# Tuning a small helical binder against a HIT domain-containing protein

The target was a HIT domain-containing protein from Alphaproteobacteria, possibly one domain of a longer chain. Its family is named for a histidine-triad motif.

Target sequence: MDKSKEGLLGFVLDERLASSSFFIEDWPLCRVALKSDRTWPWLYLVPRRDNIREICELSVLDQVDFIREVAMAQQALQILYKPEKINTAALGNMVPQLHVHVFARYKDDRAWPQPVWAVQAAETPYTDQEKQAEIQKLKKCFEGLRRGDKAACHQ

The starting design was a 65-residue minibinder.

Starting design: NRRDARMLARLQELAADPDADPKDVGKAYRKIQRLAGEETREAAKEVASAYIEENGLEILPLFVQ

Predicted structure:
Amino acid sequence: MDKSKEGLLGFVLDERLASSSFFIEDWPLCRVALKSDRTWPWLYLVPRRDNIREICELSVLDQVDFIREVAMAQQALQILYKPEKINTAALGNMVPQLHVHVFARYKDDRAWPQPVWAVQAAETPYTDQEKQAEIQKLKKCFEGLRRGDKAACHQ
Amino acid sequence: NRRDARMLARLQELAADPDADPKDVGKAYRKIQRLAGEETREAAKEVASAYIEENGLEILPLFVQ
């Protein structure tokens, strides 16, 4: 039996991550999704491995691929959104499935300089049109970065 | 596909051979990552990761671009 196929069949995205985000695409390791709150440009990166809660539980080469995919997500946000800072966090107190938050921060955002989790406020949903436009912009930038063409991220 | 299967078999042979040079194991792994389909790339990551963990992290650069 093909172990690669069994591994793929074993990955299930946690329902709470699925219901709070929009699918963008699958990268070699991670499922990449847009958090459904437009207050910040905010990505989830979820390694497609069964029963992984912590980074140290990934194989050594998956750990390498994971950090490289996180860095690509950060780079895309830098190019597209010109933030003051990128925040990157793996918390998991509520949703234990390993996922990394990568999101853009601005000095005038409503939580600055606090961690966004320290500030409670209502989410701002995307309209369908806003969601589709954002996803297409992100996918185009990701494609440009995979090809080593930062200029293509803007086009 | 038969090419992917041959590449994976070669990696497995090298990883199991106590006399094989870790540089050759790394090269076989990198070839798979460059040329093979997703399923074979994933299987190779399992083999190479186990090999690195058994032989020490100092050989990790041989497996990464």

Everything in this talk, structures and binding effects alike, was computed; nothing was measured at the bench.

The binder sat against a target helix carrying V60, L61, D62, V64, D65 and R68, with P28, R48, R49 and S59 on nearby loops. Most of its contacts came from its third helix. There, E38 paired with target R48, and E42 paired with target R49 while lying near the like-charged D62. K45 bridged to target D62 and D65, packed on L61 and D62, and sat close to R49, another positive charge. S49 hydrogen-bonded to target S59 and to the backbone of L61, and I52 packed on V60 and L61. From the second helix, Y29 covered L61; from the fourth, L60 packed on V60 and V64.

Each candidate below was built on the template, meaning the best design so far.

## K45->E + L60->F

The first candidate changed two binder residues, one on helix 3 and one on helix 4. Under K45->E + L60->F, the interface with the target was predicted to become much weaker. In the template, K45 bridged to target D62 and D65, and L60 packed on V60 and V64. The model found no reliable placement for either new side chain. A likely reason is charge: glutamate would have faced two acids. The larger phenylalanine came along too, so the blame could not be divided. The template stayed as it was.

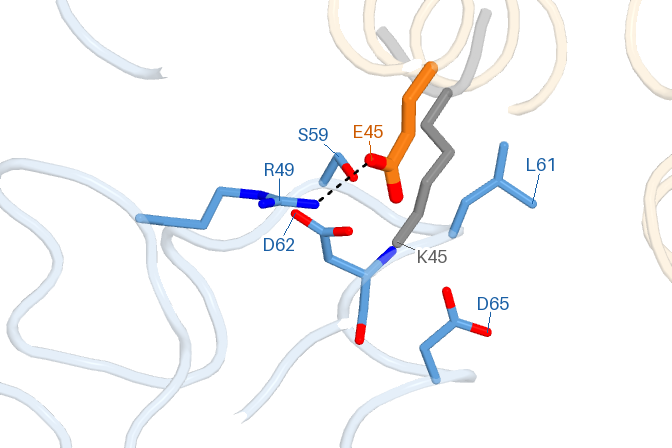
Close-up of K45->E, with the old side chain in gray, the new one in orange, and target residues R49, S59, L61, D62 and D65 in blue. The close-ups each come from a single predicted structure, whose polar contacts are dashed; the discussion ignores those that don't recur across predictions.

## K45->Q + L60->G

The same two positions came up again, now with a neutral side chain and with almost none. Put simply, K45->Q + L60->G was predicted to make this binder stick to the target far less tightly. Again the new residues had no dependable pose. Glutamine is polar but uncharged, so it could not have replaced the salt bridges to target D62 and D65, and glycine has no side chain to pack on V60 and V64. Either loss may have mattered. The template was unchanged.

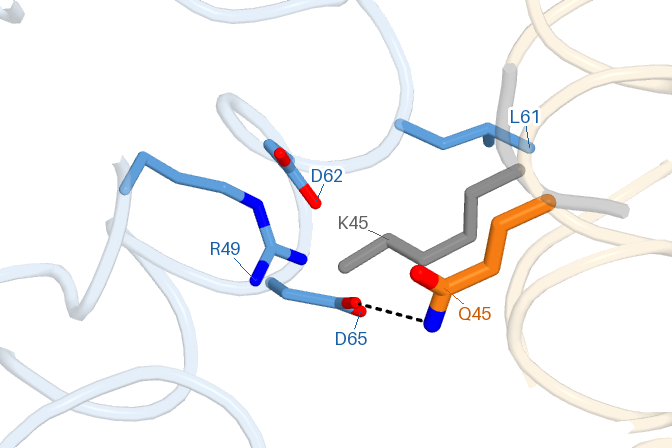
Close-up of K45->Q, with target residues R49, L61, D62 and D65.

## S49->L + I52->M + Q65->N

This candidate made two swaps on helix 3 and one at the chain's last residue. Predicted outcome for S49->L + I52->M + Q65->N: a large gain of affinity. S49 had hydrogen-bonded to target S59 and the backbone of L61; L49 gave that up and packed on both residues instead. M52 kept its contact with L61 but not the one with V60. Residue 65 only brushed R68 before and after, and L60 lost its packing on V64. The extra greasy surface at 49 may have outweighed the lost hydrogen bonds, though the three swaps were never separated. This candidate became the new template.

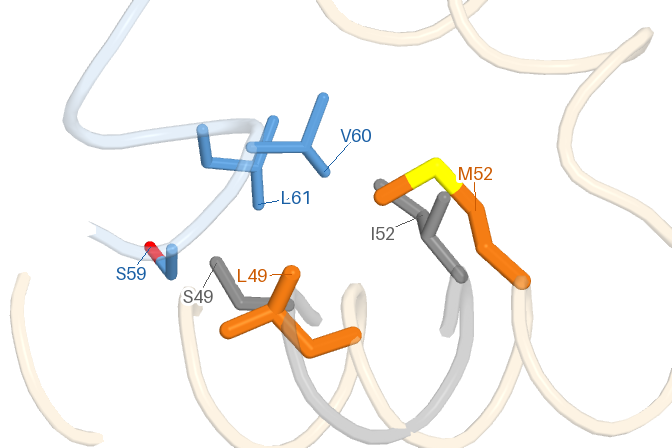
Close-up of S49->L and I52->M, with target residues S59, V60 and L61.

## E38->N + R41->Y + E42->K

Next came three swaps along the early part of helix 3. What E38->N + R41->Y + E42->K did, basically, was reduce predicted binding by a wide margin. In the template, E38 paired with target R48, E42 paired with R49 and packed on target L9, and R41 lightly touched P28. None of the replacements was placed with confidence. The charges offer a plausible reason: asparagine could not form E38's salt bridge, and lysine would have put a positive charge near R49. The part played by Y41 stayed unknown. The template was kept.

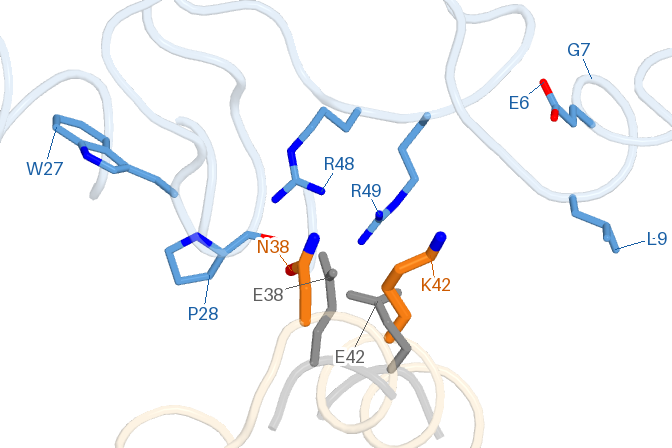
Close-up of E38->N and E42->K, with nearby target residues including L9, P28, R48 and R49.

## Y29->L

Here a single swap on helix 2 was tested alone. Under Y29->L, the interface with the target was predicted to become much weaker. Y29 had packed on target L61, while the leucine made only slight contact with it. Elsewhere, binder L57 gained packing on V60, which evidently did not compensate. Leucine is greasy too, so the likelier problem was the loss of tyrosine's size and its aromatic ring. With no other swap present, the effect belonged to this one. The template carried on with Y29.

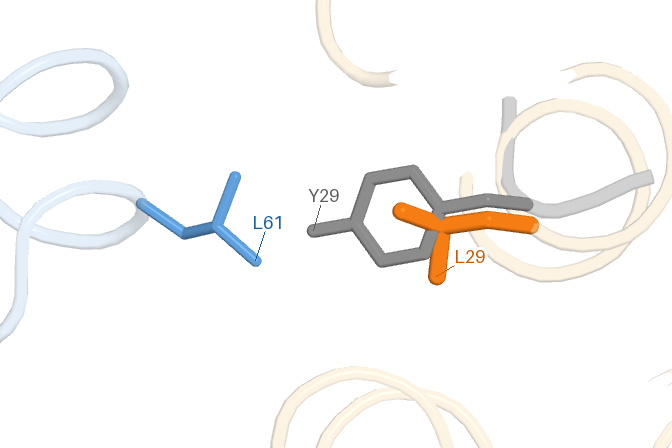
Close-up of Y29->L, with target residue L61.

## L62->Y

This was another lone swap, on helix 4. Put simply, L62->Y was predicted to make this binder stick to the target more tightly. The contacts did not show why: neither the leucine nor the tyrosine had a steady partner on the target. Any benefit may have been indirect, perhaps through the binder's own fold, but that was a guess. Y62 entered the template.

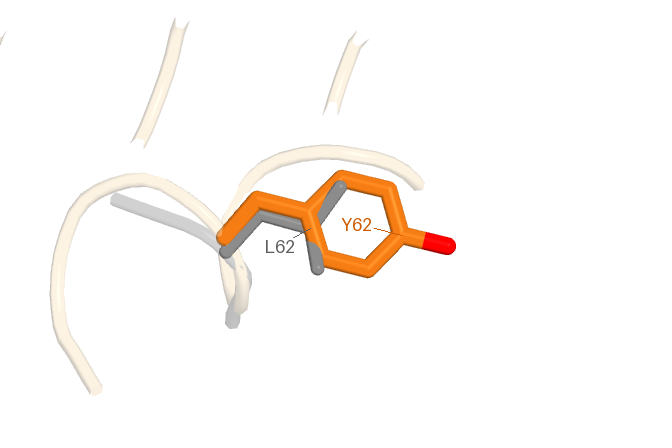
Close-up of L62->Y, where no target residue is close enough to be drawn.

## E42->D + M52->W

Two helix 3 positions changed together. Predicted outcome for E42->D + M52->W: a large loss of affinity. D42 kept the salt bridge with target R49 but lost E42's packing on L9, as might be expected of a shorter side chain. W52 packed on V60, where M52 had packed on L61. R41 gained a contact with P28 and K45 one with L61, so the contact picture was mixed and did not fully account for so large a drop. The template kept E42 and M52.

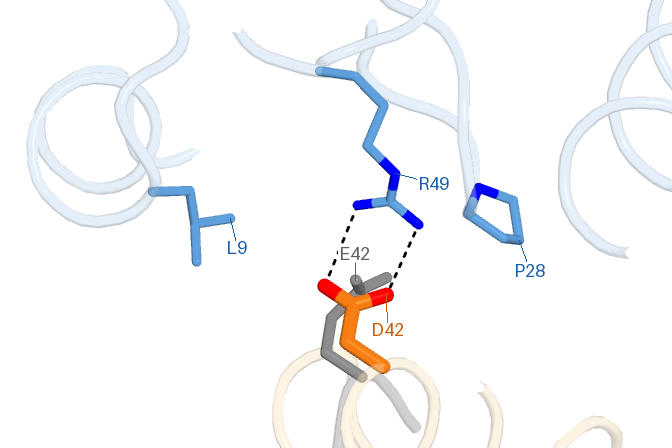
Close-up of E42->D, with target residues L9, P28 and R49.

## K45->H + M52->Y + V64->Y

This candidate brought three ring-bearing side chains at once. What K45->H + M52->Y + V64->Y did, basically, was sharply reduce predicted binding. The template's K45 bridged to target D62 and D65, M52 packed on L61, and the binder's V64 packed on the target's own V64 while its backbone hydrogen-bonded to R68. All three newcomers lacked a trustworthy pose. Bulk may have been the trouble, since tyrosine is much larger than valine, but no single swap could be singled out. The template stood.

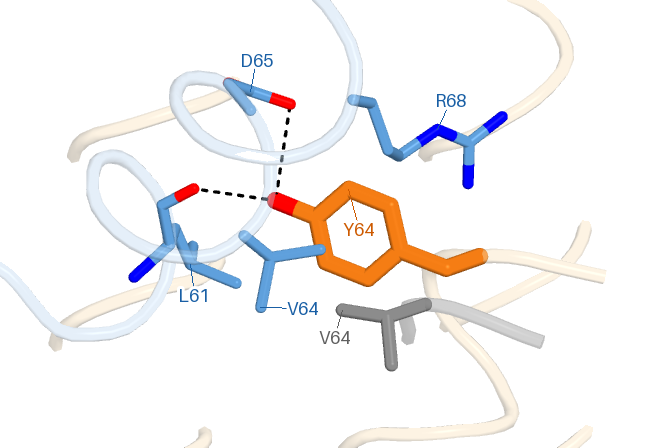
Close-up of V64->Y, with target residues L61, V64, D65 and R68.

## L49->M

Position 49 was now tested alone. Under L49->M, the interface with the target was predicted to become weaker. Yet M49 still packed on target S59 and L61, and added V60. The contact list therefore gave no explanation. Methionine's greater flexibility may have carried a cost, but nothing here proved it. L49 stayed in the template.

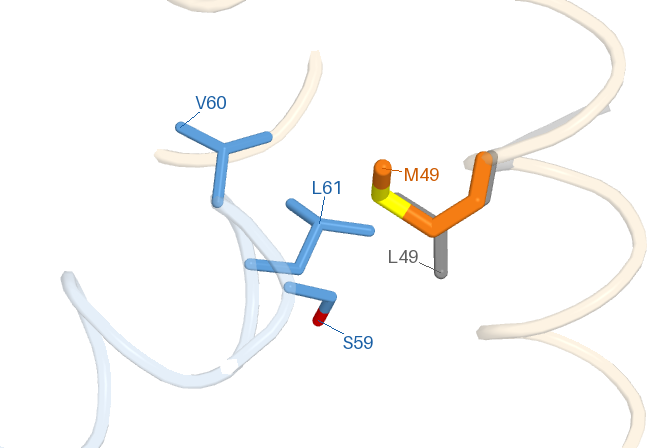
Close-up of L49->M, with target residues S59, V60 and L61.

## E38->K + L49->S

This pair reversed a charge at 38 and returned the starting serine to 49. Put simply, E38->K + L49->S was predicted to make this binder stick to the target far less tightly. E38 had paired with target R48; K38 sat near it as a second positive charge. L49 had packed on S59 and L61, and S49 hardly met either. Repulsion and lost greasy contact both fit the result, in unknown shares. The template did not change.

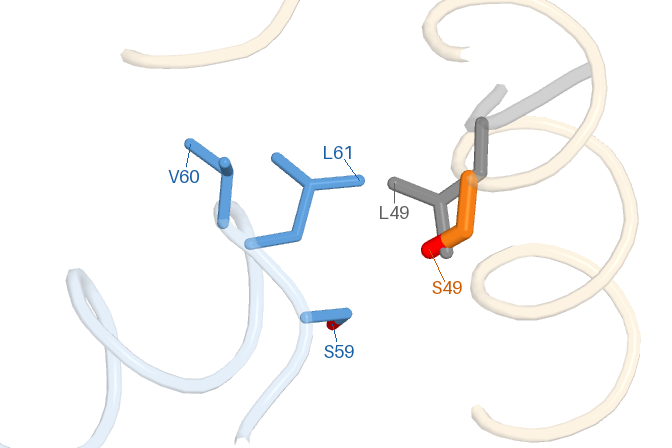
Close-up of L49->S, with target residues S59, V60 and L61.

## A48->L

A single swap enlarged a small helix 3 residue. Predicted outcome for A48->L: a large loss of affinity. A48 had only grazed target L61, whereas L48 packed on it, and K45 gained packing there too. At the same time, L60 on helix 4 lost its contact with V60. The added bulk may have shifted the binder slightly, so that one contact was bought with another. The template kept A48.

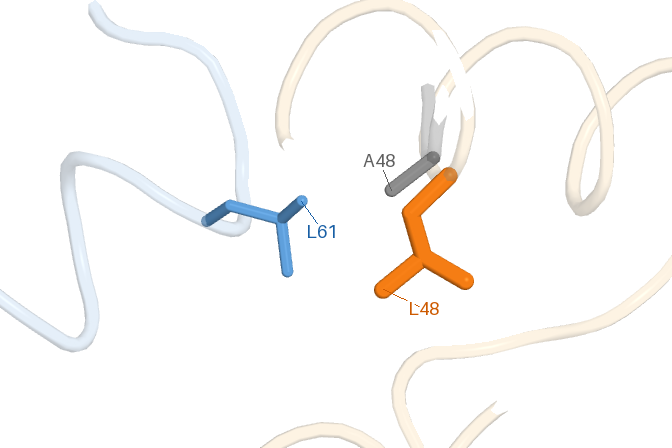
Close-up of A48->L, with target residue L61.

## L49->S + Y62->L

Both swaps here restored residues from the starting design. What L49->S + Y62->L did, basically, was cut predicted binding heavily. S49 had only slight contact with target S59 and L61, where L49 had packed on both. Position 62 had no steady target contact with either residue. Serine's small, polar side chain probably offered L61 too little greasy surface, although the return to L62 may have contributed. The template held.

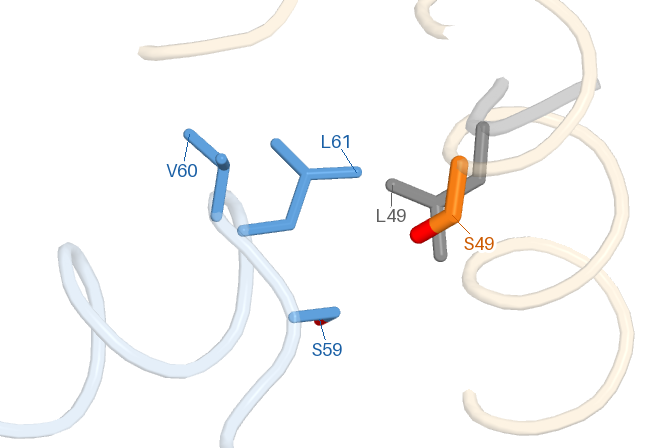
Close-up of L49->S, with target residues S59, V60 and L61.

## A48->V + F63->I

Position 48 returned with a different side chain, alongside a helix 4 swap. Under A48->V + F63->I, the interface with the target was predicted to become stronger. V48 packed on target L61, which A48 had only grazed, and K45 packed there as well. I63 touched L61 as lightly as F63 had, while N65 gained a hydrogen bond to R68. Valine may have added greasy surface with less bulk than leucine, but F63->I could have shared the credit. Both swaps entered the template.

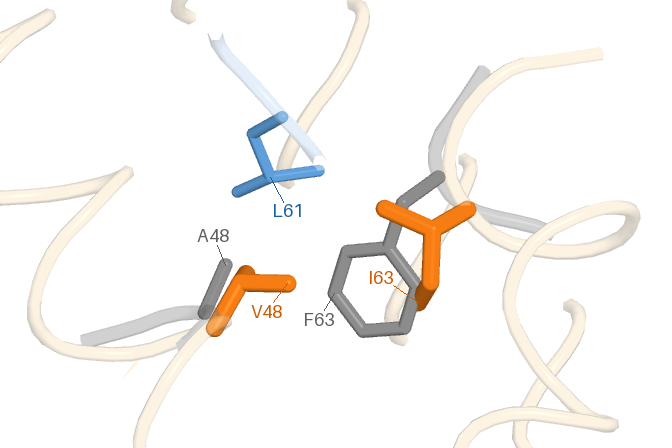
Close-up of A48->V and F63->I, with target residue L61.

## K27->A + V47->L

These swaps fell on helices 2 and 3, at positions without steady target contacts. Put simply, K27->A + V47->L was predicted to make this binder stick to the target far less tightly. The new residues made no steady contact either. Elsewhere, I63 gained packing on target L61 and N65 lost its hydrogen bond to R68. Those changes hardly explained the size of the drop; an effect on the binder's own fold was possible. The template was retained.

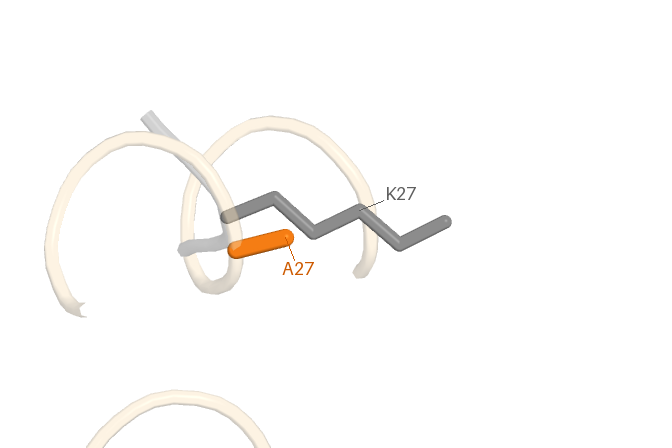
Close-up of K27->A, where no target residue is close enough to be drawn.

## E38->M + R41->Y + L49->M

Three helix 3 residues changed here. Predicted outcome for E38->M + R41->Y + L49->M: a large loss of affinity. E38 had paired with target R48, R41 had lightly touched P28, and L49 had packed on S59 and L61. No replacement settled into a believable pose. Methionine carries no charge, so it could not have kept the bridge to R48, which may be part of the answer. The template remained.

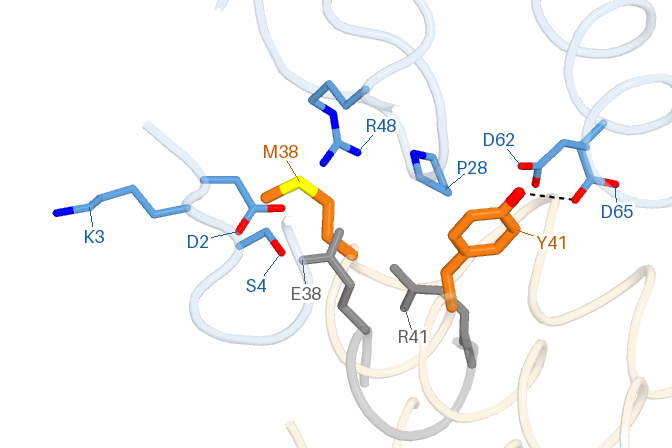
Close-up of E38->M and R41->Y, with nearby target residues including P28, R48, D62 and D65.

## K45->S + L49->N

The last candidate placed two small polar residues on helix 3. What K45->S + L49->N did, basically, was greatly reduce predicted binding. K45 had bridged to target D62 and D65 and packed on L61; L49 had packed on S59 and L61. Neither new side chain could be positioned with confidence. Serine lacks lysine's charge and asparagine lacks leucine's greasy surface, so both losses may have counted. The template stood as the final design.

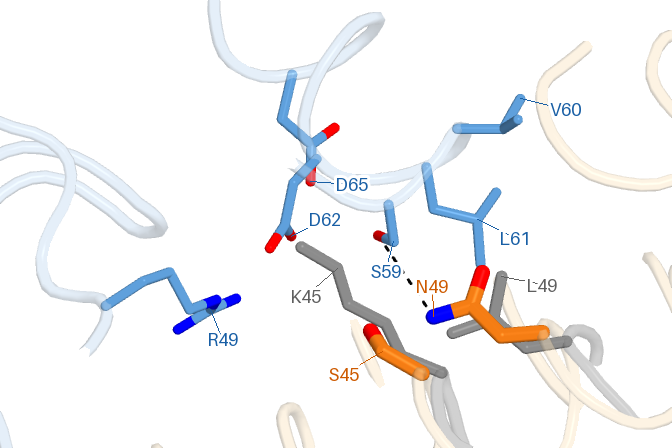
Close-up of K45->S and L49->N, with target residues R49, S59, L61, D62 and D65 among those drawn.

## The final design

The best candidate overall was the one that added A48->V + F63->I, and its predicted binding was far stronger than the start's.

Final design: NRRDARMLARLQELAADPDADPKDVGKAYRKIQRLAGEETREAAKEVVLAYMEENGLEILPYIVN

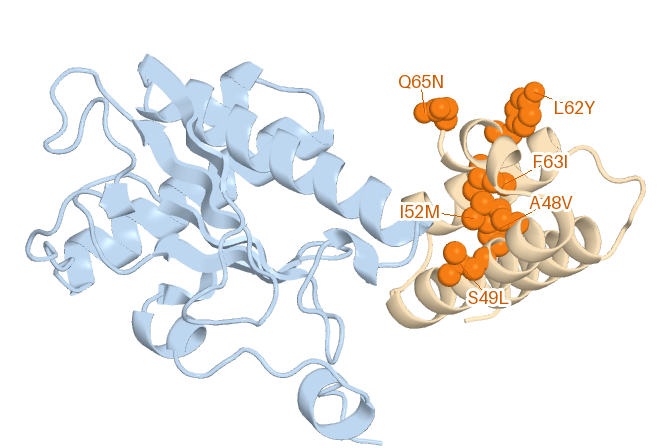
The whole final complex, with the target in pale blue, the binder in pale orange, and side chains that differ from the start as orange spheres.

## What this target wants from a binder

The predictions favored a greasy patch over target L61, flanked by matched charges. Y29 had the clearest case, since leucine alone cost a great deal there: keep the large aromatic. At 49, leucine was favored. Methionine alone was worse, and serine and asparagine appeared only in far weaker candidates, always with other swaps.

At 48, valine came with a gain, shared with F63->I, whereas leucine alone did badly, so modest bulk looked safest. M52 arrived in a winning trio, and both aromatic replacements came in losing combinations. L60 and V64 also seemed best left as compact greasy residues, though neither was tested alone.

For charge, the predictions favored a lysine at 45 facing target D62 and D65, and glutamates at 38 and 42 facing R48 and R49. Every replacement at these three positions came in a far weaker candidate, but always in company, so that advice is probable rather than proven. Avoid placing positive charge near the arginines or negative charge near the acids.

Finally, contacts were not the whole story. L62->Y helped without touching the target, and K27->A + V47->L hurt without touching it either. Residues away from the interface deserve the same caution as those within it.